The target is an anti-anti-sigma factor from an Acidobacteriota bacterium.

Target sequence: MIEKQIADGVITLTVKQDVVATAGVQLKSELMAIIVDDYDQYILDFDQVNSIDSSGVGVLIAAQNDLGRRGNKLKVTNVSAPIHKMFRIMRLDKHFDIEPK

Starting antibody Fv, numbered sequentially along each chain: VH: QVQLVQSGAEVKKPGASVKVSCKASGYTGSLTLIHWVRQAPGQGLEWMGETNLLIDEPTYNEKFKGKATMTRDTSTSTAYMELSSLRSEDTAVYYCTILDFGRLALQYWGQGTLVTVSS VL: DIVMTQTPLSLSVTPGQPASISCRSSQSLDDDYGYFGLEWYLQKPGQSPKLLIYKVSTLQSGVPDRFSGSGSGTGFTLKISRVEAEDVGVYYCFQRSYLPLTFGGGTKLEIK

Predicted structure:
């Protein structure tokens, strides 16, 4: 479940639920359909996300791999402390931009 | 349950190269970091680097940069480490180990691959 | 690089007696989130290393409760309340807080 907002070449995608179990499949479908379009910046807002599993992390990596082929970088914002710690342990901060709450 | 199976022991001459494989099985989620650790005969454990099986960008211990090349094949859930320009000092057991996503700790270890470099 | 110094380098323990292994890091292992990436591994003779303790003090599943871990900052301790014959091997501390990841030099435990 993604809420989309476009302003000044920036697309902001607000994730409306935790990214666990079947929500990861839904996120993959919605996110991949949106990032085929060109924007100056891609922001994924995690303000409402309290939990993410390994499938959900895989979706973020796949999205970054696709954006990276076009010279773009995913930015994940409002990341909770537990999720930020997990991202750093997995070295995901080497692959996409991460901003904590 | 997760299992790491490494390629068999190798005997090499100085100047050769060797490629050690580490196949992960029983892992159904996103691939995790695979770490490489070496242990020379009678010595302690030494971290060499890590590879995320989803991300094609390894992180090396600077000591092994240029000696080791870490790659992966996501279709077979296999990580590889190639050691180049082998010398007798490279004789060691080489382990792969997986960072477990839930614990964020090195839970699963391969059986080790002995590489012997002899003149 | 963070140097992990283990003491003692070896110890010989009568079965049923306690053992204590110290691990000191050259700088604090506290990260931005207050976590310590400090782990303990046992390598029994002829085997791969095996995770005993992670996050300083959390026992891995299947590890007997006679093992315990403690510490913070730069100083960490593994304790065995009653040593048994199966505890023989080399104990390593390991830090994952900062790159490059580093092991301690190891502590060999023997039965007296």
């Amino acid at each position: 479940m993604i809420e989309k907002q476009i302003a000044d070449g920036v697309i902001t995608l607000t994730v409306k639920q935790d990214v666990v179990a079947t929500a990861g499949v839904q996120l993959k479908s919605e996110l991949m359909a949106i990032i085929v379009d060109d924007y100056d910046q891609y922001i994924l807002d995690f303000d409402q996300v309290n939990s993410i599993d390994s499938s959900g992390v895989g979706v973020l990596i796949a999205a970054q791999n696709d954006l990276g082929r076009r010279g773009n970088k995913l930015k994940v914002t409002n990341v909770s402390a537990p999720i930020h710690k997990m991202f750093r342990i997995m070295r995901l901060d080497k692959h996409f931009d991460i901003e904590p709450k | 349950q997760v299992q790491l199976v490494q390629s068999g022991a190798e005997v090499k001459k100085p100047g050769a190269s060797v490629k050690v494989s580490c196949k992960a099985s029983g892992y159904t989620g996103s691939l995790t970091l695979i770490h490489w650790v070496r242990q020379a005969p009678g010595q302690g454990l030494e971290w060499m680097g890590e590879t995320n099986l989803l991300i094609d960008e390894p992180t090396y211990n600077e000591k092994f940069k240029g000696k080791a090349t870490m790659t992966r094949d996501t279709s077979t859930s296999t990580a590889y480490m190639e050691l180049s320009s082998l010398r007798s000092e490279d004789t060691a057991v080489y382990y792969c180990t997986i960072l477990d996503f839930g614990r964020l700790a090195l839970q699963y270890w391969g059986q080790g691959t002995l590489v012997t470099v002899s003149s | 690089d963070i140097v992990m110094t283990q003491t003692p380098l070896s110890l010989s323990v009568t079965p049923g007696q306690p053992a204590s292994i110290s691990c000191r890091s050259s700088q604090s292992l506290d990260d931005d989130y207050g976590y310590f990436g400090l782990e303990w591994y046992l390598q029994k003779p002829g085997q791969s290393p095996k995770l005993l303790i992670y996050k300083v003090s959390t026992l891995q599943s299947g590890v007997p409760d006679r093992f315990s871990g403690s510490g913070s900052g730069t100083g960490f301790t593994l304790k065995i309340s009653r040593v048994e014959a199966e505890d023989v091997g080399v104990y390593y501390c390991f830090q994952r807080s900062y790159l490059p990841l580093t092991f301690g030099g190891g502590t060999k435990l023997e039965i007296k």

All structures and effects on binding here are computed predictions, not measurements.

## Trial 1

Q: With methionine in place of light Gly37 and glutamate in place of light Ser97, is the predicted binder better than the starting one?

A: Yes, it is predicted to be better, and it becomes the parent sequence. Neither old residue holds a steady contact. Met37 lies against target Lys85 and Ile89, while Glu97 forms salt bridges with target Lys85 and Arg88. Added nonpolar surface and complementary charge could both help.

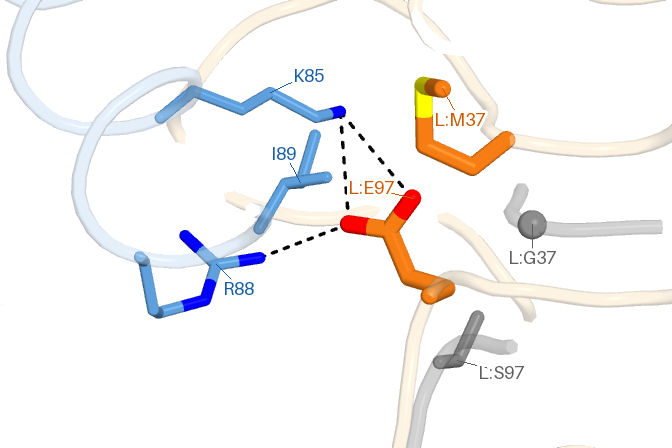
Light Met37 and Glu97 with target Lys85, Arg88 and Ile89; old side chains are gray, new ones orange and target residues blue. The close-ups each come from a single predicted structure, whose polar contacts are dashed; the text follows the consensus of the predictions, so the two can differ.

## Trial 2

Q: Would phenylalanine in place of light Gln60 and methionine in place of light Arg96 make modelled binding stronger or weaker?

A: Stronger in the model, and both are carried forward. Position 60 has no steady contact either way, and position 96 only grazes target Ile89, though heavy Leu99 now meets that residue. Removing a positive charge facing a basic surface may help, but the replacements are tested only together here.

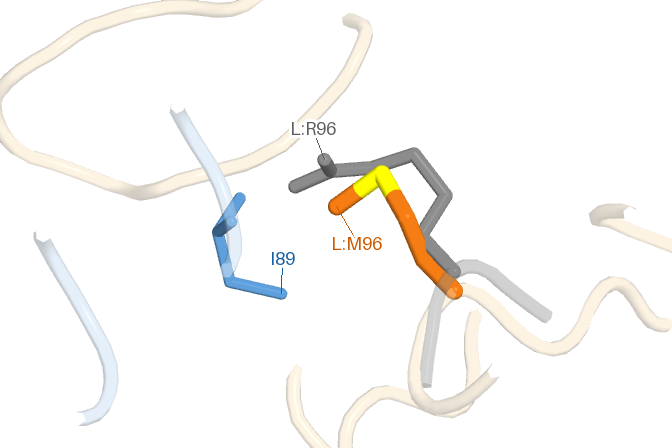
Methionine in place of light Arg96, with target Ile89.

## Trial 3

Q: Isoleucine in place of heavy Leu33: good idea or bad idea for predicted binding?

A: Good idea; predicted affinity rises, and this becomes the parent sequence. Both side chains rest on target Met90. Heavy Leu31 gains contact with target Val57 and light Asp31 with target Lys85, while heavy Leu99 eases off Ile89. The different branching may seat the surrounding loops better.

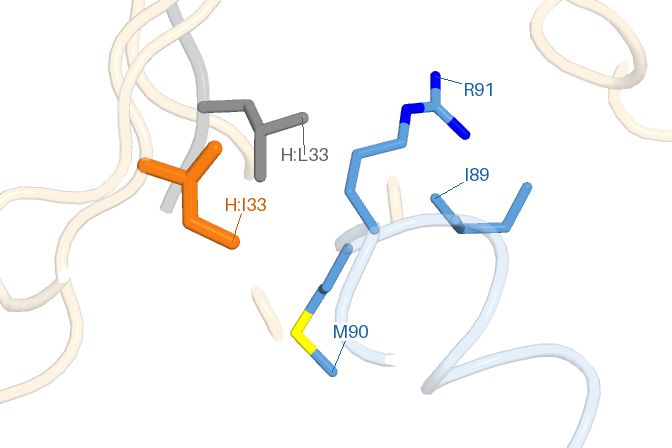
Isoleucine in place of heavy Leu33, with target Ile89, Met90 and Arg91.

## Trial 4

Q: My budget covers only predicted improvements. Does proline in place of light Tyr35 qualify?

A: It doesn't; predicted binding is flat, and the parent sequence stays. Proline gives up the ring's contact with target Lys85 but keeps the backbone hydrogen bond to it, suggesting that the ring is dispensable.

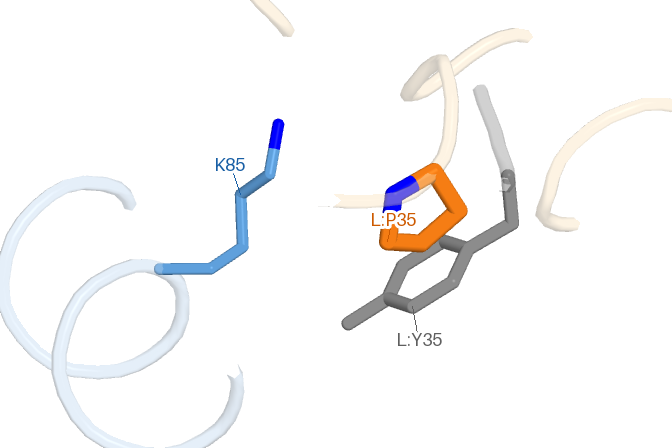
Proline in place of light Tyr35, with target Lys85.

## Trial 5

Q: My colleague expects poorer binding with tyrosine in place of heavy Phe101 and valine in place of light Tyr98. Does the model agree?

A: Yes, predicted binding falls, so neither is kept. Tyr101 retains the ring's contacts with target Asp53, Ser54, Val57, Met86 and Met90, and adds hydrogen bonds to the backbone of Ile52 and Asp53. Val98 loses a glancing contact with target Arg88. Burying a hydroxyl may cost more than it returns, though either replacement could be responsible.

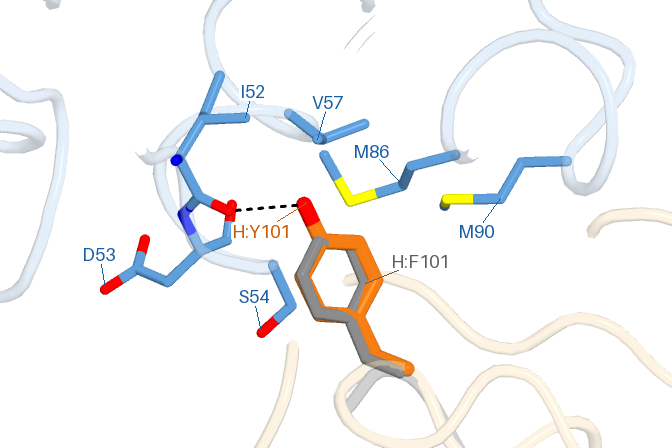
Tyrosine in place of heavy Phe101, with target Ile52, Asp53, Ser54, Val57, Met86 and Met90.

## Trial 6

Q: Do serine in place of heavy Leu54 and tyrosine in place of light Leu101 give a better predicted binder than the parent sequence?

A: No, a poorer one is predicted, and both are dropped. Ser54 loses leucine's contact with target Ile61 and its backbone hydrogen bond to target Asn65. Tyr101 turns a faint contact with target Arg91 into a hydrogen bond, which may not make up for the lost nonpolar packing.

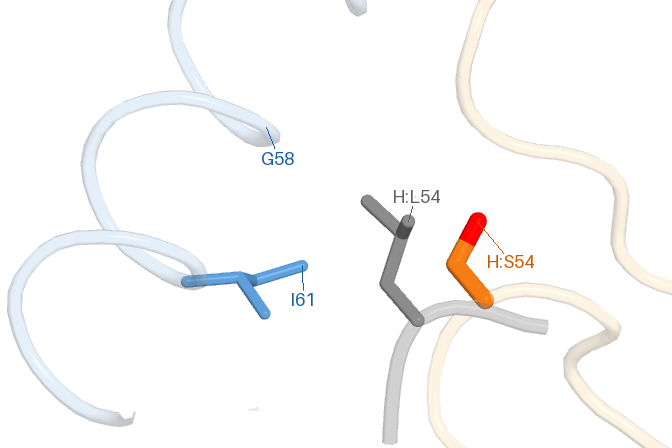
Serine in place of heavy Leu54, with target Gly58 and Ile61.

## Trial 7

Q: With arginine in place of light Tyr33 and glutamate in place of light Tyr98, would you call modelled binding stronger or weaker?

A: Weaker in the model, so the parent sequence stands. Tyr33 touches target Ala81 and Lys85, whereas arginine keeps only Ala81, plausibly because like charges repel. Glu98 makes no salt bridge with target Arg88 and loses even tyrosine's slight contact.

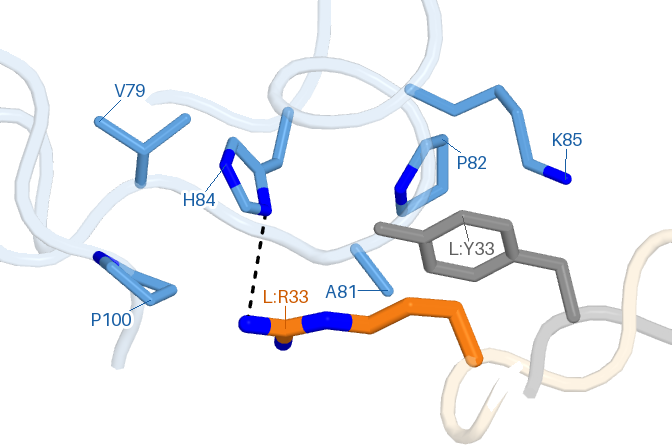
Arginine in place of light Tyr33, with target Ala81, His84, Lys85 and nearby residues.

## Trial 8

Q: Aspartate in place of heavy Glu57, plus isoleucine in place of light Tyr35: good or bad for predicted binding?

A: Neither, really. Predicted binding holds steady, and the pair is set aside. Asp57 still touches target His95 but trades a hydrogen bond with it for a salt bridge with target Lys94. Ile35 stays against target Lys85 without the backbone hydrogen bond. Either acid seems to suit position 57, and position 35 again looks tolerant.

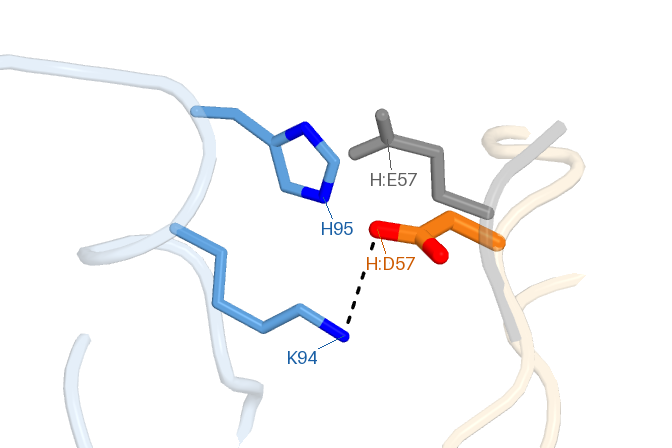
Aspartate in place of heavy Glu57, with target Lys94 and His95.

## Trial 9

Q: I can only afford variants expected to improve binding. Is glutamine in place of light Met96 one of them?

A: It isn't; predicted binding goes down, and methionine stays. Both residues merely brush target Ile89, so direct contacts explain little. Elsewhere, light Tyr33 slips off target Lys85. With methionine also faring well against arginine, this position may prefer a nonpolar side chain.

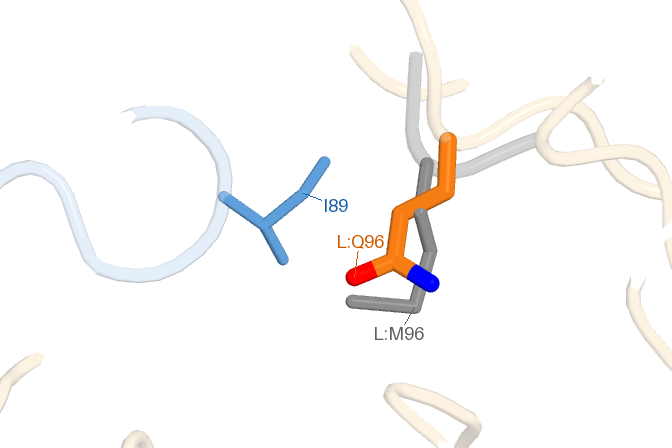
Glutamine in place of light Met96, with target Ile89.

## Trial 10

Q: Is my colleague right that valine in place of heavy Thr59 weakens predicted binding?

A: No, predicted binding is comparable, and threonine is retained. Its hydrogen bond to target Lys94 gives way to valine's contact with target Arg91. The side chains are similar in shape, and the exchange appears roughly even.

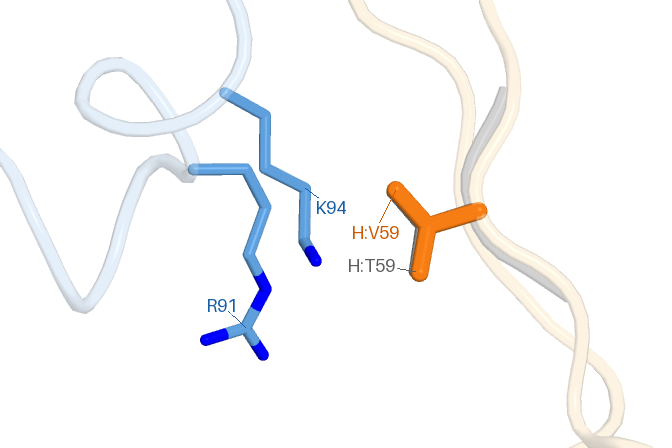
Valine in place of heavy Thr59, with target Arg91 and Lys94.

## Trial 11

Q: Could you check whether leucine in place of heavy Ile55 makes a better binder in the model?

A: It makes a poorer one in the model, so isoleucine stays. Both touch target Ile61 and His95. Neighboring heavy Leu54 loses its backbone hydrogen bond to target Asn65, but that also happens in trials with unchanged outcomes. The contacts leave the drop unexplained, though branching may matter.

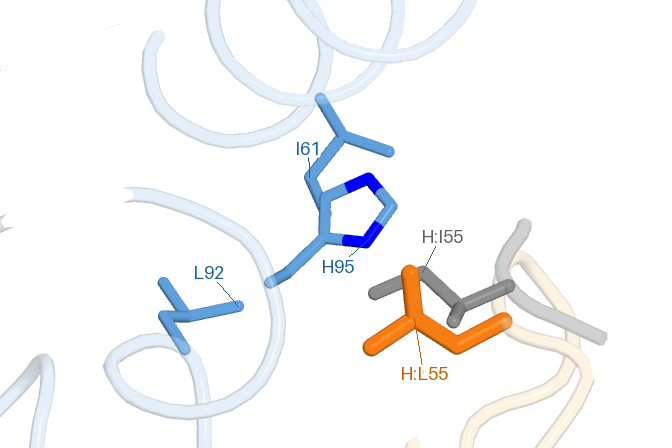
Leucine in place of heavy Ile55, with target Ile61, Leu92 and His95.

## Trial 12

Q: Would lysine in place of heavy Glu57 and tyrosine in place of heavy Leu99 strengthen or weaken computed binding?

A: Computed binding is far weaker, and both are discarded. Lys57 leaves target His95 for Lys94, hydrogen bonding to its backbone, and brings a positive charge close to target Lys73. Tyr99 presses on target Ile89, which leucine only skims. Charge repulsion is a likely cause, though the bulkier ring could contribute.

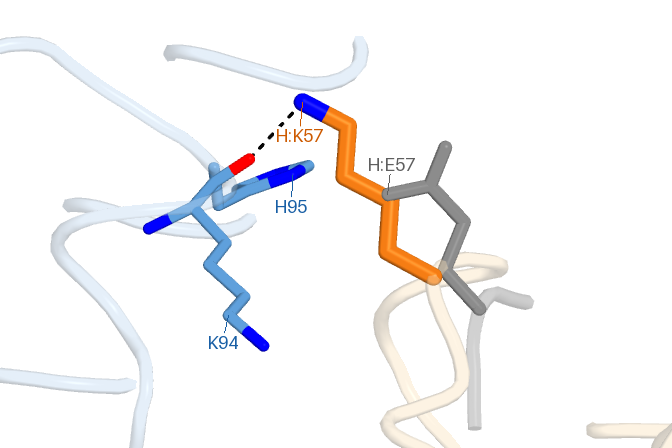
Lysine in place of heavy Glu57, with target Lys94 and His95.

## Trial 13

Q: How about tyrosine in place of heavy Ile33 with valine in place of light Met37: good idea or bad for predicted binding?

A: Bad idea; predicted binding drops, and neither is adopted. Tyr33 stays on target Met90 and adds a hydrogen bond to its backbone, but heavy Leu54 comes off target Ile61. Val37 keeps target Ile89 and loses Lys85. The ring may be too bulky, the valine too short, or both.

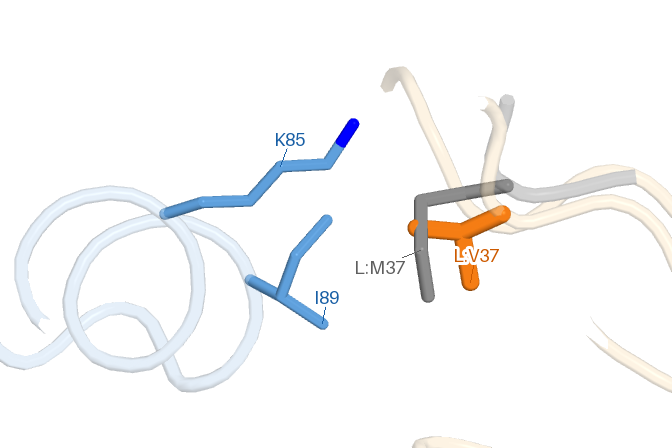
Valine in place of light Met37, with target Lys85 and Ile89.

## Trial 14

Q: If only predicted gains earn funding, does isoleucine in place of heavy Phe101 with tryptophan in place of light Leu99 qualify?

A: It doesn't; predicted binding declines, and the parent sequence remains. Ile101 keeps most of phenylalanine's partners but misses target Val57. Trp99 adds target Ile89 to leucine's contact with Arg91, while the salt bridge between heavy Glu50 and that arginine disappears, perhaps through crowding.

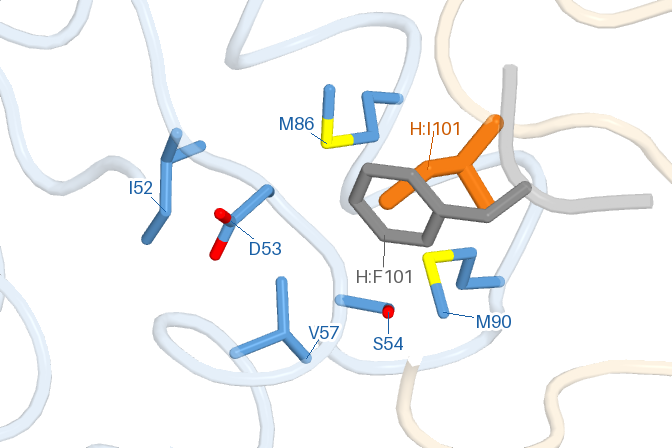
Isoleucine in place of heavy Phe101, with target Ile52, Asp53, Ser54, Val57, Met86 and Met90.

## Trial 15

Q: A colleague thinks serine in place of heavy Phe101 and glutamate in place of light Met37 would lower predicted binding. Is that so?

A: Yes, predicted binding is lower, and both are left behind. Of the ring's target partners, Ser101 keeps only Met90. Glu37 gains a salt bridge with target Lys85 but gives up Ile89. The new charge pair probably cannot repay so much lost nonpolar contact.

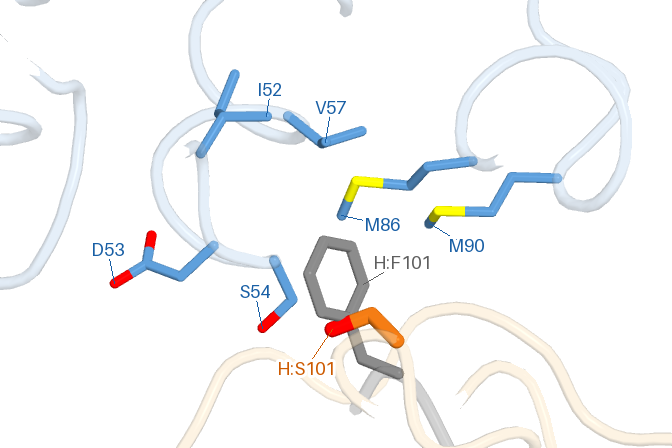
Serine in place of heavy Phe101, with target Ile52, Asp53, Ser54, Val57, Met86 and Met90.

## Trial 16

Q: Is the version with proline in place of heavy Asn52 and leucine in place of heavy Glu57 predicted to beat the parent sequence?

A: No, it is predicted to bind more poorly and is not kept. Pro52 loses asparagine's marginal contacts with target Ile61 and Leu92. Leu57 leans on target Lys94 and forfeits the hydrogen bond to His95. Heavy Leu54 also leaves Ile61, so a reshaped loop may compound the loss of the acid.

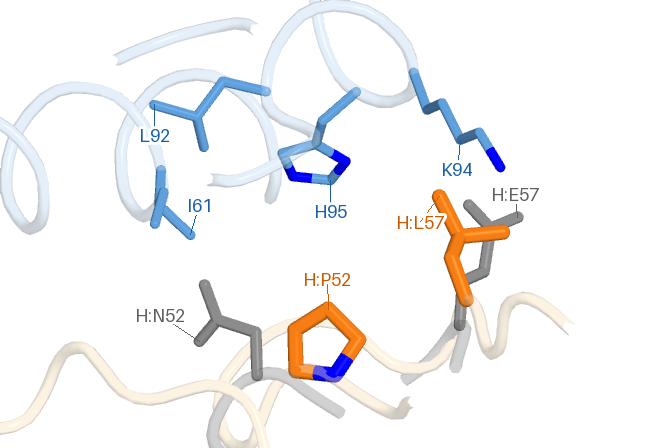
Proline in place of heavy Asn52 and leucine in place of heavy Glu57, with target Ile61, Leu92, Lys94 and His95.

## Trial 17

Q: With leucine in place of heavy Phe101, is modelled binding stronger or weaker?

A: Weaker in the model, so phenylalanine stays. Leucine holds target Met90 but loses Asp53, Ser54, Val57 and Met86, despite gains nearby such as heavy Leu54 reaching Val57. This lone replacement suggests that the site needs the ring's size and shape as well as nonpolar character.

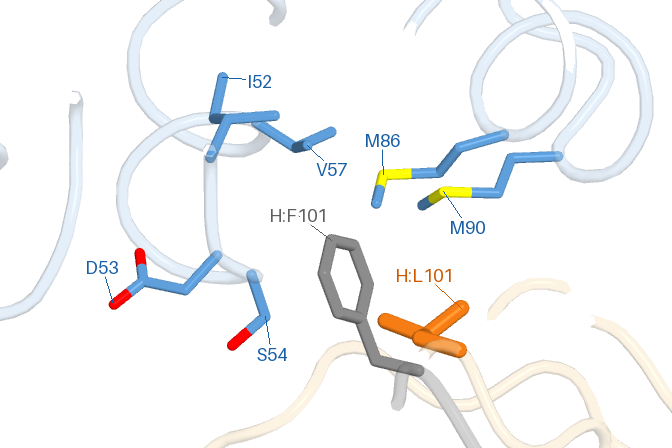
Leucine in place of heavy Phe101, with target Ile52, Asp53, Ser54, Val57, Met86 and Met90.

## Trial 18

Q: Glycine in place of heavy Ile55: good move or bad for predicted binding?

A: Bad move; predicted binding drops sharply, and isoleucine is kept. Glycine loses both target Ile61 and His95, and heavy Glu57 no longer rests against His95. Removing the side chain probably leaves a gap and loosens the loop.

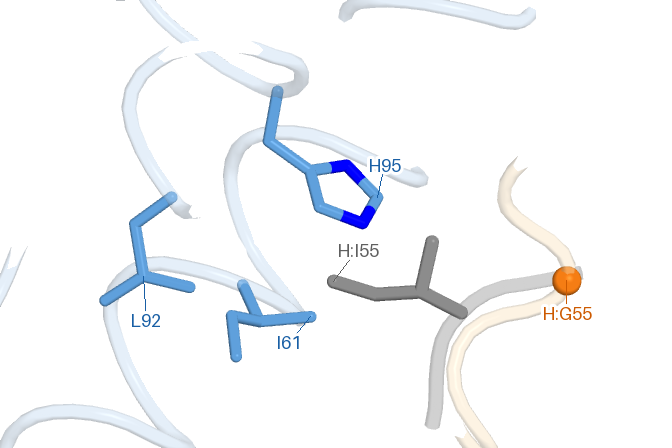
Glycine in place of heavy Ile55, with target Ile61, Leu92 and His95.

## The overall best design

The best design comes from trial 3 and carries heavy Ile33 with light Met37, Phe60, Met96 and Glu97. It is predicted to bind far better than the start, with a confidently modelled interface.

Final sequence: VH: QVQLVQSGAEVKKPGASVKVSCKASGYTGSLTIIHWVRQAPGQGLEWMGETNLLIDEPTYNEKFKGKATMTRDTSTSTAYMELSSLRSEDTAVYYCTILDFGRLALQYWGQGTLVTVSS VL: DIVMTQTPLSLSVTPGQPASISCRSSQSLDDDYGYFMLEWYLQKPGQSPKLLIYKVSTLFSGVPDRFSGSGSGTGFTLKISRVEAEDVGVYYCFQMEYLPLTFGGGTKLEIK

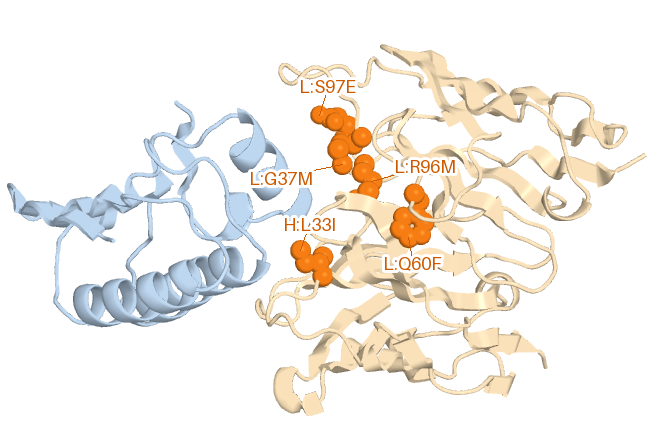
The final complex, with the target pale blue, the binder pale orange and side chains that differ from the start as orange spheres.

## What this target wants

The predictions favor close nonpolar packing around target Val57, Ile61, Met86, Ile89 and Met90. That means phenylalanine at heavy 101, isoleucine at heavy 33 and 55, and probably leucine at heavy 54 and methionine at light 37 and 96.

They also favor acids facing the target's basic residues: light Glu97 at Lys85 and Arg88, heavy Glu50 at Arg91, and glutamate or aspartate at heavy 57 near Lys94 and His95. Light 35 and heavy 59 tolerate the alternatives tried.

The predictions discourage placing positive charges near the target's lysines, shrinking the nonpolar anchors, and giving up snug packing for an extra hydrogen bond or salt bridge.